A nanobody against a helical face of a bacterial TPM domain

An exposed valine marked the site, a hydrophobic knob on a helix, with small alanine and glycine neighbours and charged residues farther out. It belonged to the target, a bacterial TPM domain-containing protein, and the binder was a nanobody. Every structure and every rise or fall in binding described here came from computation, and none was checked by experiment.

Target sequence: MPEKLFSESDRGVIIAAIKAAERKTSGEIQVHIENHCSEDVMDRAAEVFETLKMHKTEERNAVLFYLAVEDHKFAVLGDIGINAVVPSDFWEKIKETMLFHFKKGEFTSGLSNAIEMSGKALQEHFPFENKGDINELPDEISFG

Starting nanobody: EVQLVESGGGLVQAGGSLRLSCVASGITISDRLMAWYRQPPGNERDWVATIVDDSTDYADSVKGRFTVSRDNAKNTLYLQMNSLEPEDTATYYCWDADLNIWGQGTLVTVSS

Computed backbone of the complex, before any changes:
């Protein structure tokens, strides 16, 4: 079960990181965790992105972190709005940070670091100014 | 060398208060994602509270009773624990997410 690969304690840290990042930006961050990915990981991530309706932000600035933990596959997928403004190597640097931790079994550190990196880019390009509460998308971890 | 050193644990009666400290060296803690965890005797570590920038979040079991904060000038993370219950008995750990480093822990024992 994907939920059993993350303790309830680890879920709390990841959700806190998402909340903290989203308070600073109009962008949205989602994490989707499942056990297996039998297809191309980017194709599966795109499918999850659509299922979670992440393309429906007004500025097209949602970011998905996808993990298939038992297959040791992961992907990071940004929508067209954030992709238009970040450096060409931005997602590669995030993936390198995630891989550095994941190879050591440090899933919580890898995810929280990647969320912080994405949050800084979202804050820089899509700053939160006069919005009240967020909630274009849920702040919960999605499990497949 | 990066180190996190917790202190402030001890024996306290139910209903009492304690303030835990985590002094960091080798890193500057401002704006970092840091957390408090606790490990009750014979159990796994449980998340207690997280701070990142000026945002905080708490486990349901401690909301309203515990407050995480930091003093950037002293490079120190705090956990203020009020209305302590025997179920709060645990070794409390400070954790830095970026480096995935832990302190040595400080024992809190809450007697009835």
């Amino acid at each position: 079960m994907p939920e059993k690969l993350f303790s309830e304690s680890d879920r709390g840290v990841i959700i806190a990181a998402i909340k903290a990042a989203e308070r600073k930006t109009s962008g949205e961050i989602q994490v989707h965790i499942e056990n297996h990915c039998s297809e191309d990981v980017m194709d599966r991530a795109a499918e999850v992105f659509e299922t979670l309706k992440m393309h429906k932000t007004e500025e097209r600035n949602a970011v998905l972190f996808y993990l298939a933990v038992e297959d040791h596959k992961f992907a990071v997928l940004g929508d067209i709005g954030i992709n238009a403004v970040v450096p060409s190597d931005f997602w590669e640097k995030i993936k390198e940070t995630m891989l550095f931790h994941f190879k050591k079994g440090e899933f919580t550190s890898g995810l929280s670091n990647a969320i912080e990196m994405s949050g800084k880019a979202l804050q820089e390009h899509f700053p939160f100014e006069n919005k009240g509460d967020i909630n274009e998308l849920p702040d919960e971890i999605s499990f497949g | 060398e990066v180190q996190l050193v917790e202190s402030g644990g001890g024996l306290v009666q139910a209903g009492g208060s304690l303030r835990l400290s985590c002094v960091a060296s080798g890193i500057t803690i401002s704006d970092r994602l840091m957390a408090w965890y606790r490990q009750p005797p014979g159990n796994e570590r449980d998340w207690v509270a997280t701070i990142v920038d000026d945002s905080t979040d708490y486990a349901d079991s401690v909301k309203g009773r515990f407050t995480v904060s930091r003093d950037n000038a002293k490079n120190t993370l705090y956990l203020q624990m009020n209305s302590l219950e025997p179920e709060d008995t645990a070794t409390y750990y400070c954790w830095d997410a970026d480096l995935n480093i832990w302190g040595q822990g400080t024992l809190v024992t809450v007697s009835s």

Residues are numbered sequentially along each chain, not by an antibody scheme. The valine, target V13, initially lay against the binder's framework residues Y37 and W47 and against W95 of CDR3. The binder's CDR1 and CDR2 covered target A16, A17 and A20, with CDR2 extending to the basic K19, R23 and K24. CDR3 reached a second helix around target S109. This nanobody was the first baseline, the best design so far, on which the next was built.

The first design combined D53S and D57N in CDR2 and was predicted to bind far more weakly. The binder's aspartates had formed salt bridges, D53 with target K24 and D57 with target K19. The mutant could not be placed reliably, so its contacts were unknown, but removing negative charge opposite a basic patch was a plausible cause. Neither mutation was kept.

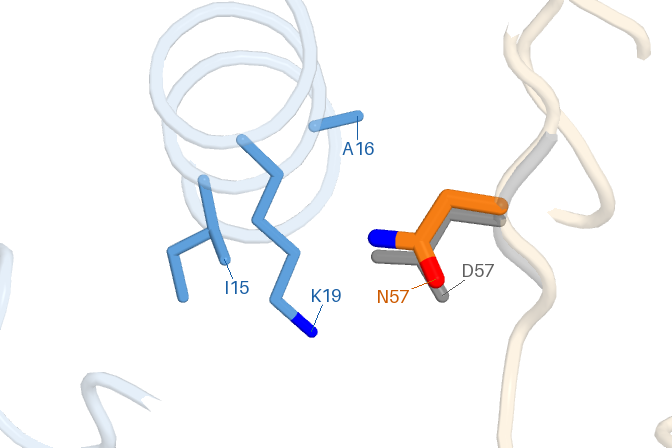
Binder mutation D57N beside target I15, A16 and K19, with the old side chain in gray, the new one in orange and target residues in blue. Throughout, dashed lines are the polar contacts of just the one model drawn; the description keeps to bonds found in a majority of the models.

With S55V in CDR2 and A97S in CDR3, the modelled interface improved. Binder V55 gave up the serine's hydrogen bond to target R23 and rested against that arginine as well as A20. Binder S97 kept the backbone hydrogen bond to target S109, and its hydroxyl added one to S112. Nearby, binder D54 gained a salt bridge with target R23. Either mutation might have supplied the benefit, and both entered the baseline.

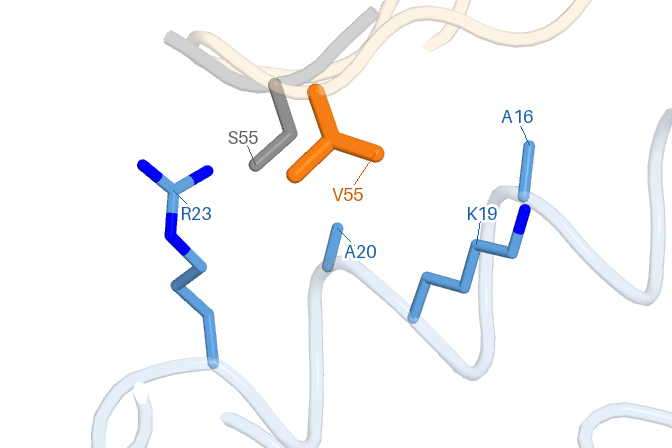
Binder mutation S55V with target A16, K19, A20 and R23.

V52T in CDR2, together with D98F in CDR3, weakened predicted binding. Binder V52 had sat against target A20, whereas the more polar threonine only grazed it. Binder F98 removed a negative charge near target E116 and made a backbone hydrogen bond to H101. Other contacts appeared, but binder D54 lost its salt bridge and S97 its bond to target S112. Poorer cover of the alanine may have contributed, and the pair was dropped.

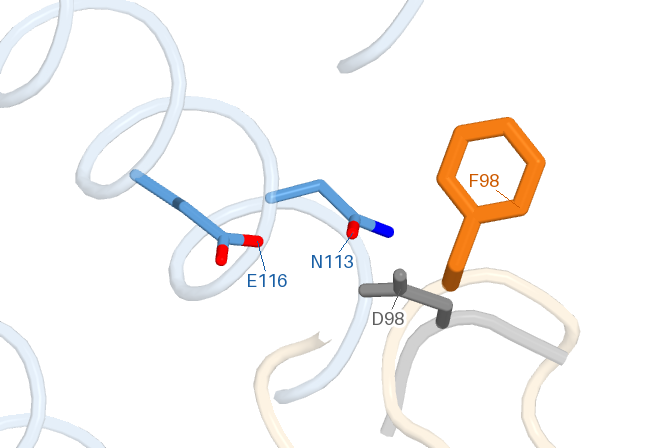
Binder mutation D98F with target N113 and E116.

The CDR2 mutation D57E gave a design predicted to bind more tightly. The glutamate preserved the salt bridge with target K19 and also lay against that lysine and A16, while binder V55 gained contact with A16. The extra methylene apparently added nonpolar contact without sacrificing the charge pair. E57 was carried forward.

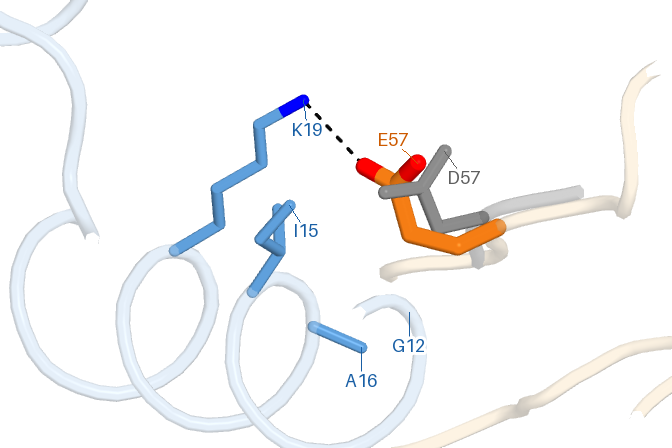
Binder mutation D57E with target G12, I15, A16 and K19.

W95Q, in CDR3, left predicted binding about the same. The tryptophan had touched target V13, and the glutamine found no lasting partner. New contacts from binder W47 and D60 to target E8 may have compensated, and binder D98 took over from S97 in bonding to target S112. The large ring thus seemed dispensable, although the baseline retained it.

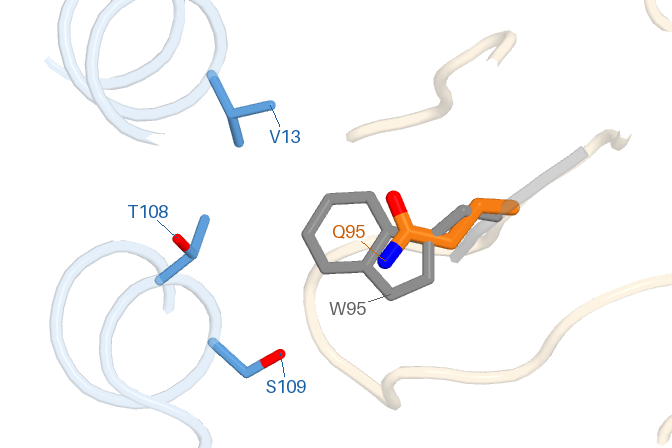
Binder mutation W95Q with target V13, T108 and S109.

The next design carried D54Q in CDR2 and was essentially level with the baseline. The salt bridge to target R23 gave way to a glancing contact. Exposed ion pairs often gain little over their interactions with water, which might explain why this one mattered so little. D54 stayed.

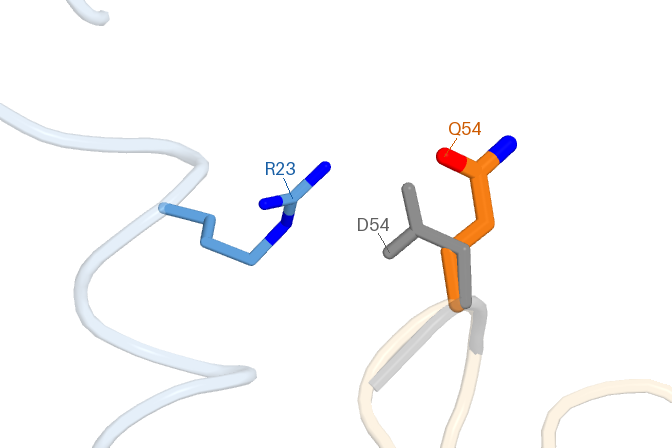
Binder mutation D54Q with target R23.

When E57D in CDR2 was paired with D98R in CDR3, the modelled interface deteriorated. Binder R98 formed a salt bridge with target E116, lay against N113 and made backbone hydrogen bonds to H101 and N113. The shortened D57, however, kept only its salt bridge to target K19. Binder V52 and V55 also slipped off target A16, and binder L33 off target V13. Undoing the earlier glutamate gain probably outweighed anything the arginine offered, and the baseline stood.

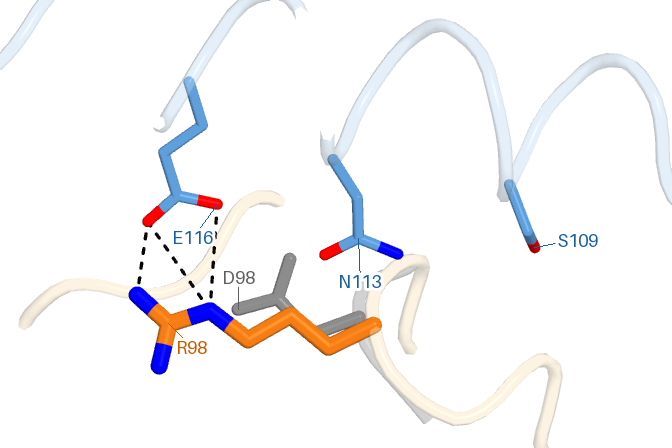
Binder mutation D98R with target S109, N113 and E116.

S97F in CDR3 was predicted to weaken binding severely. The serine had been hydrogen bonded to target S112 and, through its backbone, to S109. No dependable arrangement emerged for the mutant. A phenyl ring lacks the hydroxyl and was probably too large for a position so close to the helix, so the serine remained.

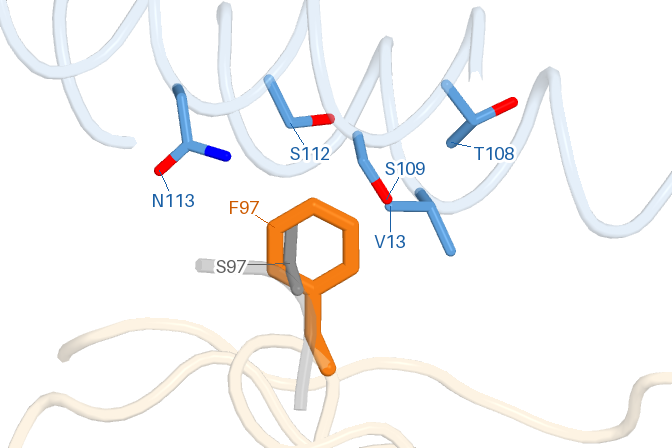
Binder mutation S97F with target V13, T108, S109, S112 and N113.

At the neighbouring position, D98S made no appreciable difference to predicted binding. The serine removed the like-charge approach to target E116 and hydrogen bonded to N113. This suggested that the apparent repulsion had cost little, and the mutation was not adopted.

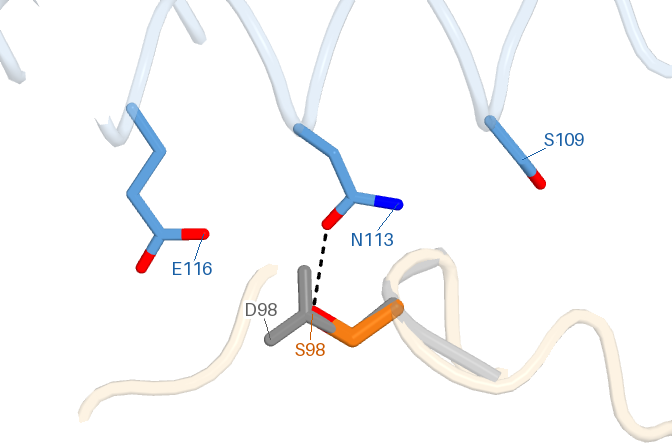
Binder mutation D98S with target S109, N113 and E116.

D53E in CDR2 and N100S in CDR3 together improved the modelled interface. Binder E53 moved its salt bridge from target K24 to R23 and also lay along that arginine. Binder S100 stayed against target E106 but hydrogen bonded to S109, where the asparagine had bonded to E106. The longer acid recalled the change at position 57, though its share of the gain was not isolated. Both mutations joined the baseline.

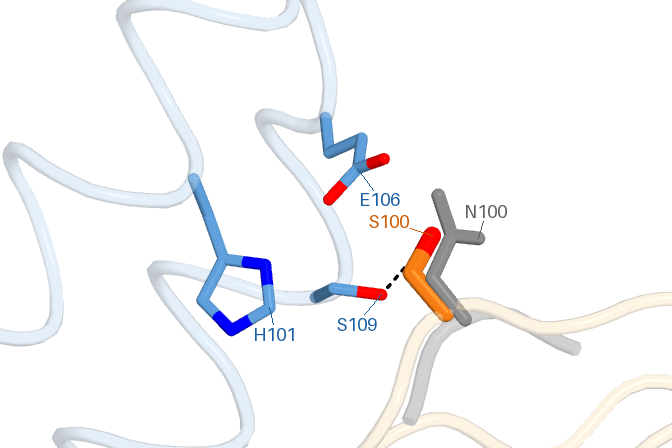
Binder mutation N100S with target H101, E106 and S109.

A design with L33N in CDR1 and S97Y in CDR3 was expected to bind much more weakly. Binder L33 had covered target V13 and A17, while the asparagine made only marginal contact. Binder Y97 lost the serine's bonds to target S109, S112 and N113 and met S9 and V13 instead. Binder T50, V52 and W95 lost contacts along the first helix. The nanobody seemed to have shifted, perhaps through both lost hydrophobic cover and added bulk, and the design was set aside.

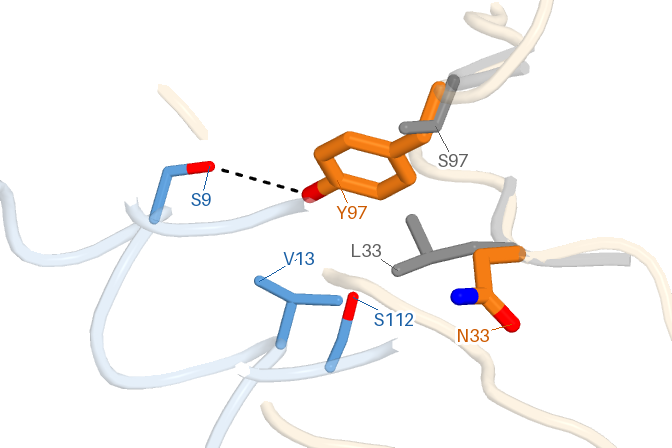
Binder mutations S97Y and L33N with target S9, V13 and S112, the old binder overlaid on the new pose.

L33W alone, in CDR1, made the modelled interface deteriorate sharply. The leucine's fit over target V13 and A17 was replaced by no trustworthy pose. Hydrophobicity was apparently not enough, and the indole probably exceeded the space available. L33 was retained.

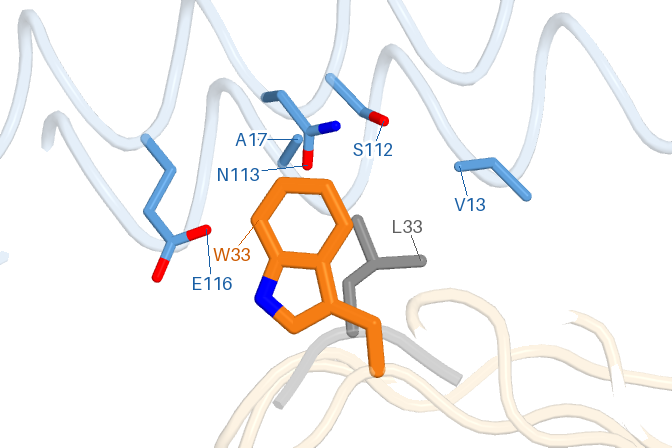
Binder mutation L33W with target V13, A17, S112, N113 and E116.

A35M in CDR1 and V52F in CDR2 brought a large fall in predicted binding. Binder A35 had just reached target V13, and V52 had fitted against target A16 and A20. The mutant's position was too uncertain to assign contacts. Either larger side chain could have held the nanobody off the helix, and neither was kept.

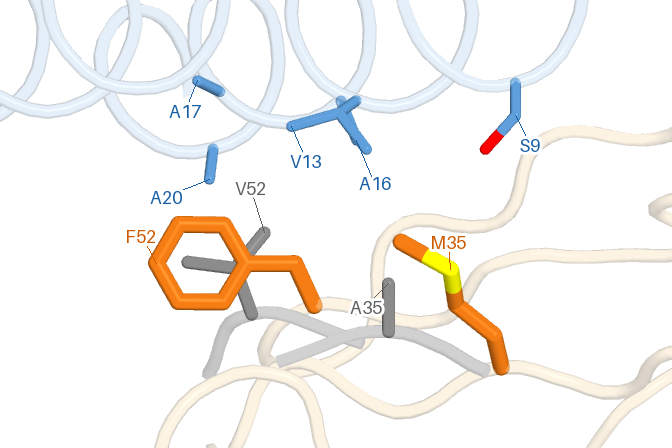
Binder mutations V52F and A35M with target S9, V13, A16, A17 and A20.

The combination of V52R in CDR2 and S100A in CDR3 was predicted to bind far more weakly. Binder R52 still touched target A20 and formed a salt bridge with E116, but it left A16 and brought positive charge close to K24. Binder A100 remained against target E106 without the hydrogen bond to S109. The new ion pair seemingly could not repay these costs, and the baseline was unchanged.

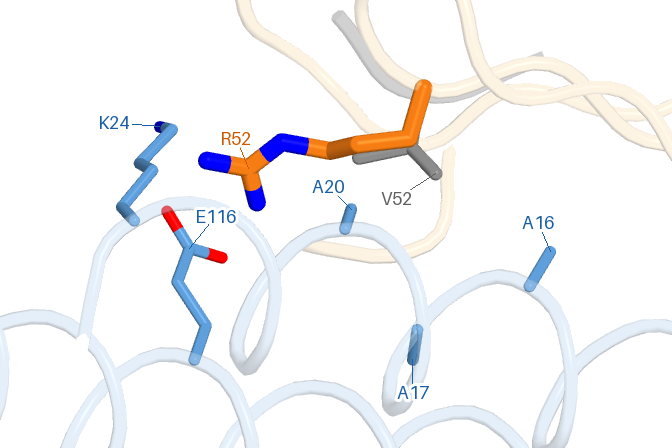
Binder mutation V52R with target A16, A17, A20, K24 and E116.

With T50N in CDR2 and D98Q in CDR3, the modelled interface deteriorated. Binder N50 kept contact with target V13 but lost A16. Binder Q98 preserved the contacts with target N113, shed the charge near E116 and added a backbone bond to H101. Elsewhere, binder W95 left target T108, and binder S97 and S100 lost their respective bonds to target S112 and S109. These losses probably explained the result, but could not be assigned to either mutation. Both were discarded.

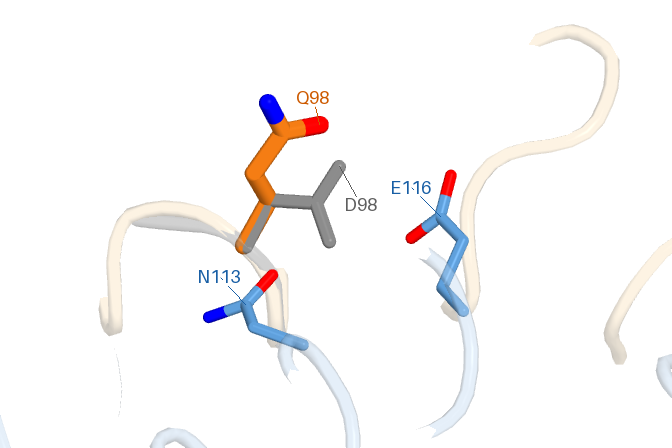
Binder mutation D98Q with target N113 and E116.

T56I in CDR2 left predicted binding practically unchanged. Neither side chain made a persistent contact with the target, so the added hydrophobic surface presumably had nothing to cover. The baseline kept T56.

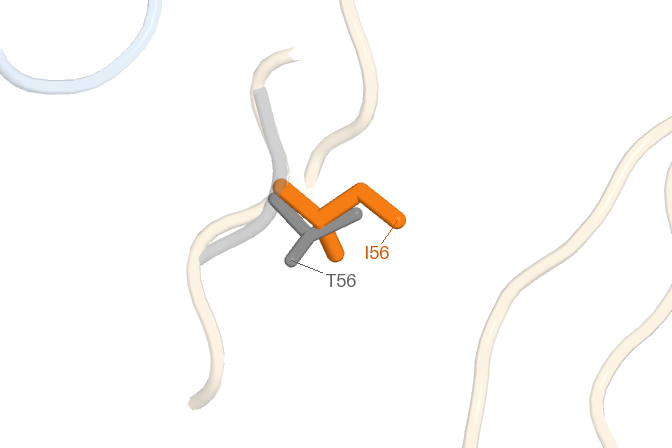
Binder mutation T56I, with no target residue near enough to be drawn.

The best design overall carried D53E, S55V, D57E, A97S and N100S. It was predicted to bind far more tightly than the starting nanobody, and its interface was modelled with confidence.

Final nanobody: EVQLVESGGGLVQAGGSLRLSCVASGITISDRLMAWYRQPPGNERDWVATIVEDVTEYADSVKGRFTVSRDNAKNTLYLQMNSLEPEDTATYYCWDSDLSIWGQGTLVTVSS

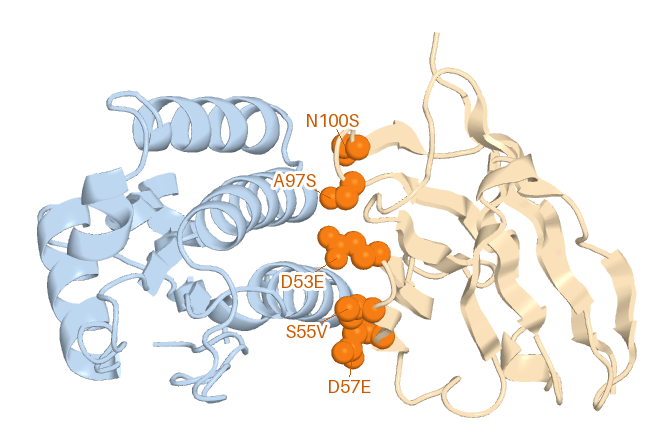
The whole final complex, with the target in pale blue, the binder in pale orange and side chains that differ from the start as orange spheres.

The predictions favored a binder that covered target V13, A16, A17 and A20 with compact, largely nonpolar side chains, here L33, T50, V52 and V55, beside framework W47. At the basic edge they favored glutamates at binder positions 57 and 53, long enough both to pair with target K19 and R23 and to lie against them, although only E57 was tested alone. Around the second helix they favored small hydroxyl side chains, with binder S97 and S100 bonding to target S112 and S109. Binder positions 54, 56, 95 and 98 each tolerated a substitution without gain.

The clearest thing to avoid, by these predictions, was aromatic bulk at binder position 33 or 97. Paired mutations also argued against large or polar replacements at 52, asparagine at 33 or 50, and neutralizing 53 and 57 together. Designs that gained a salt bridge to target E116 while losing cover of A16 fared worse, so the predictions favored preserving the close fit over the valine and alanines ahead of adding charge pairs.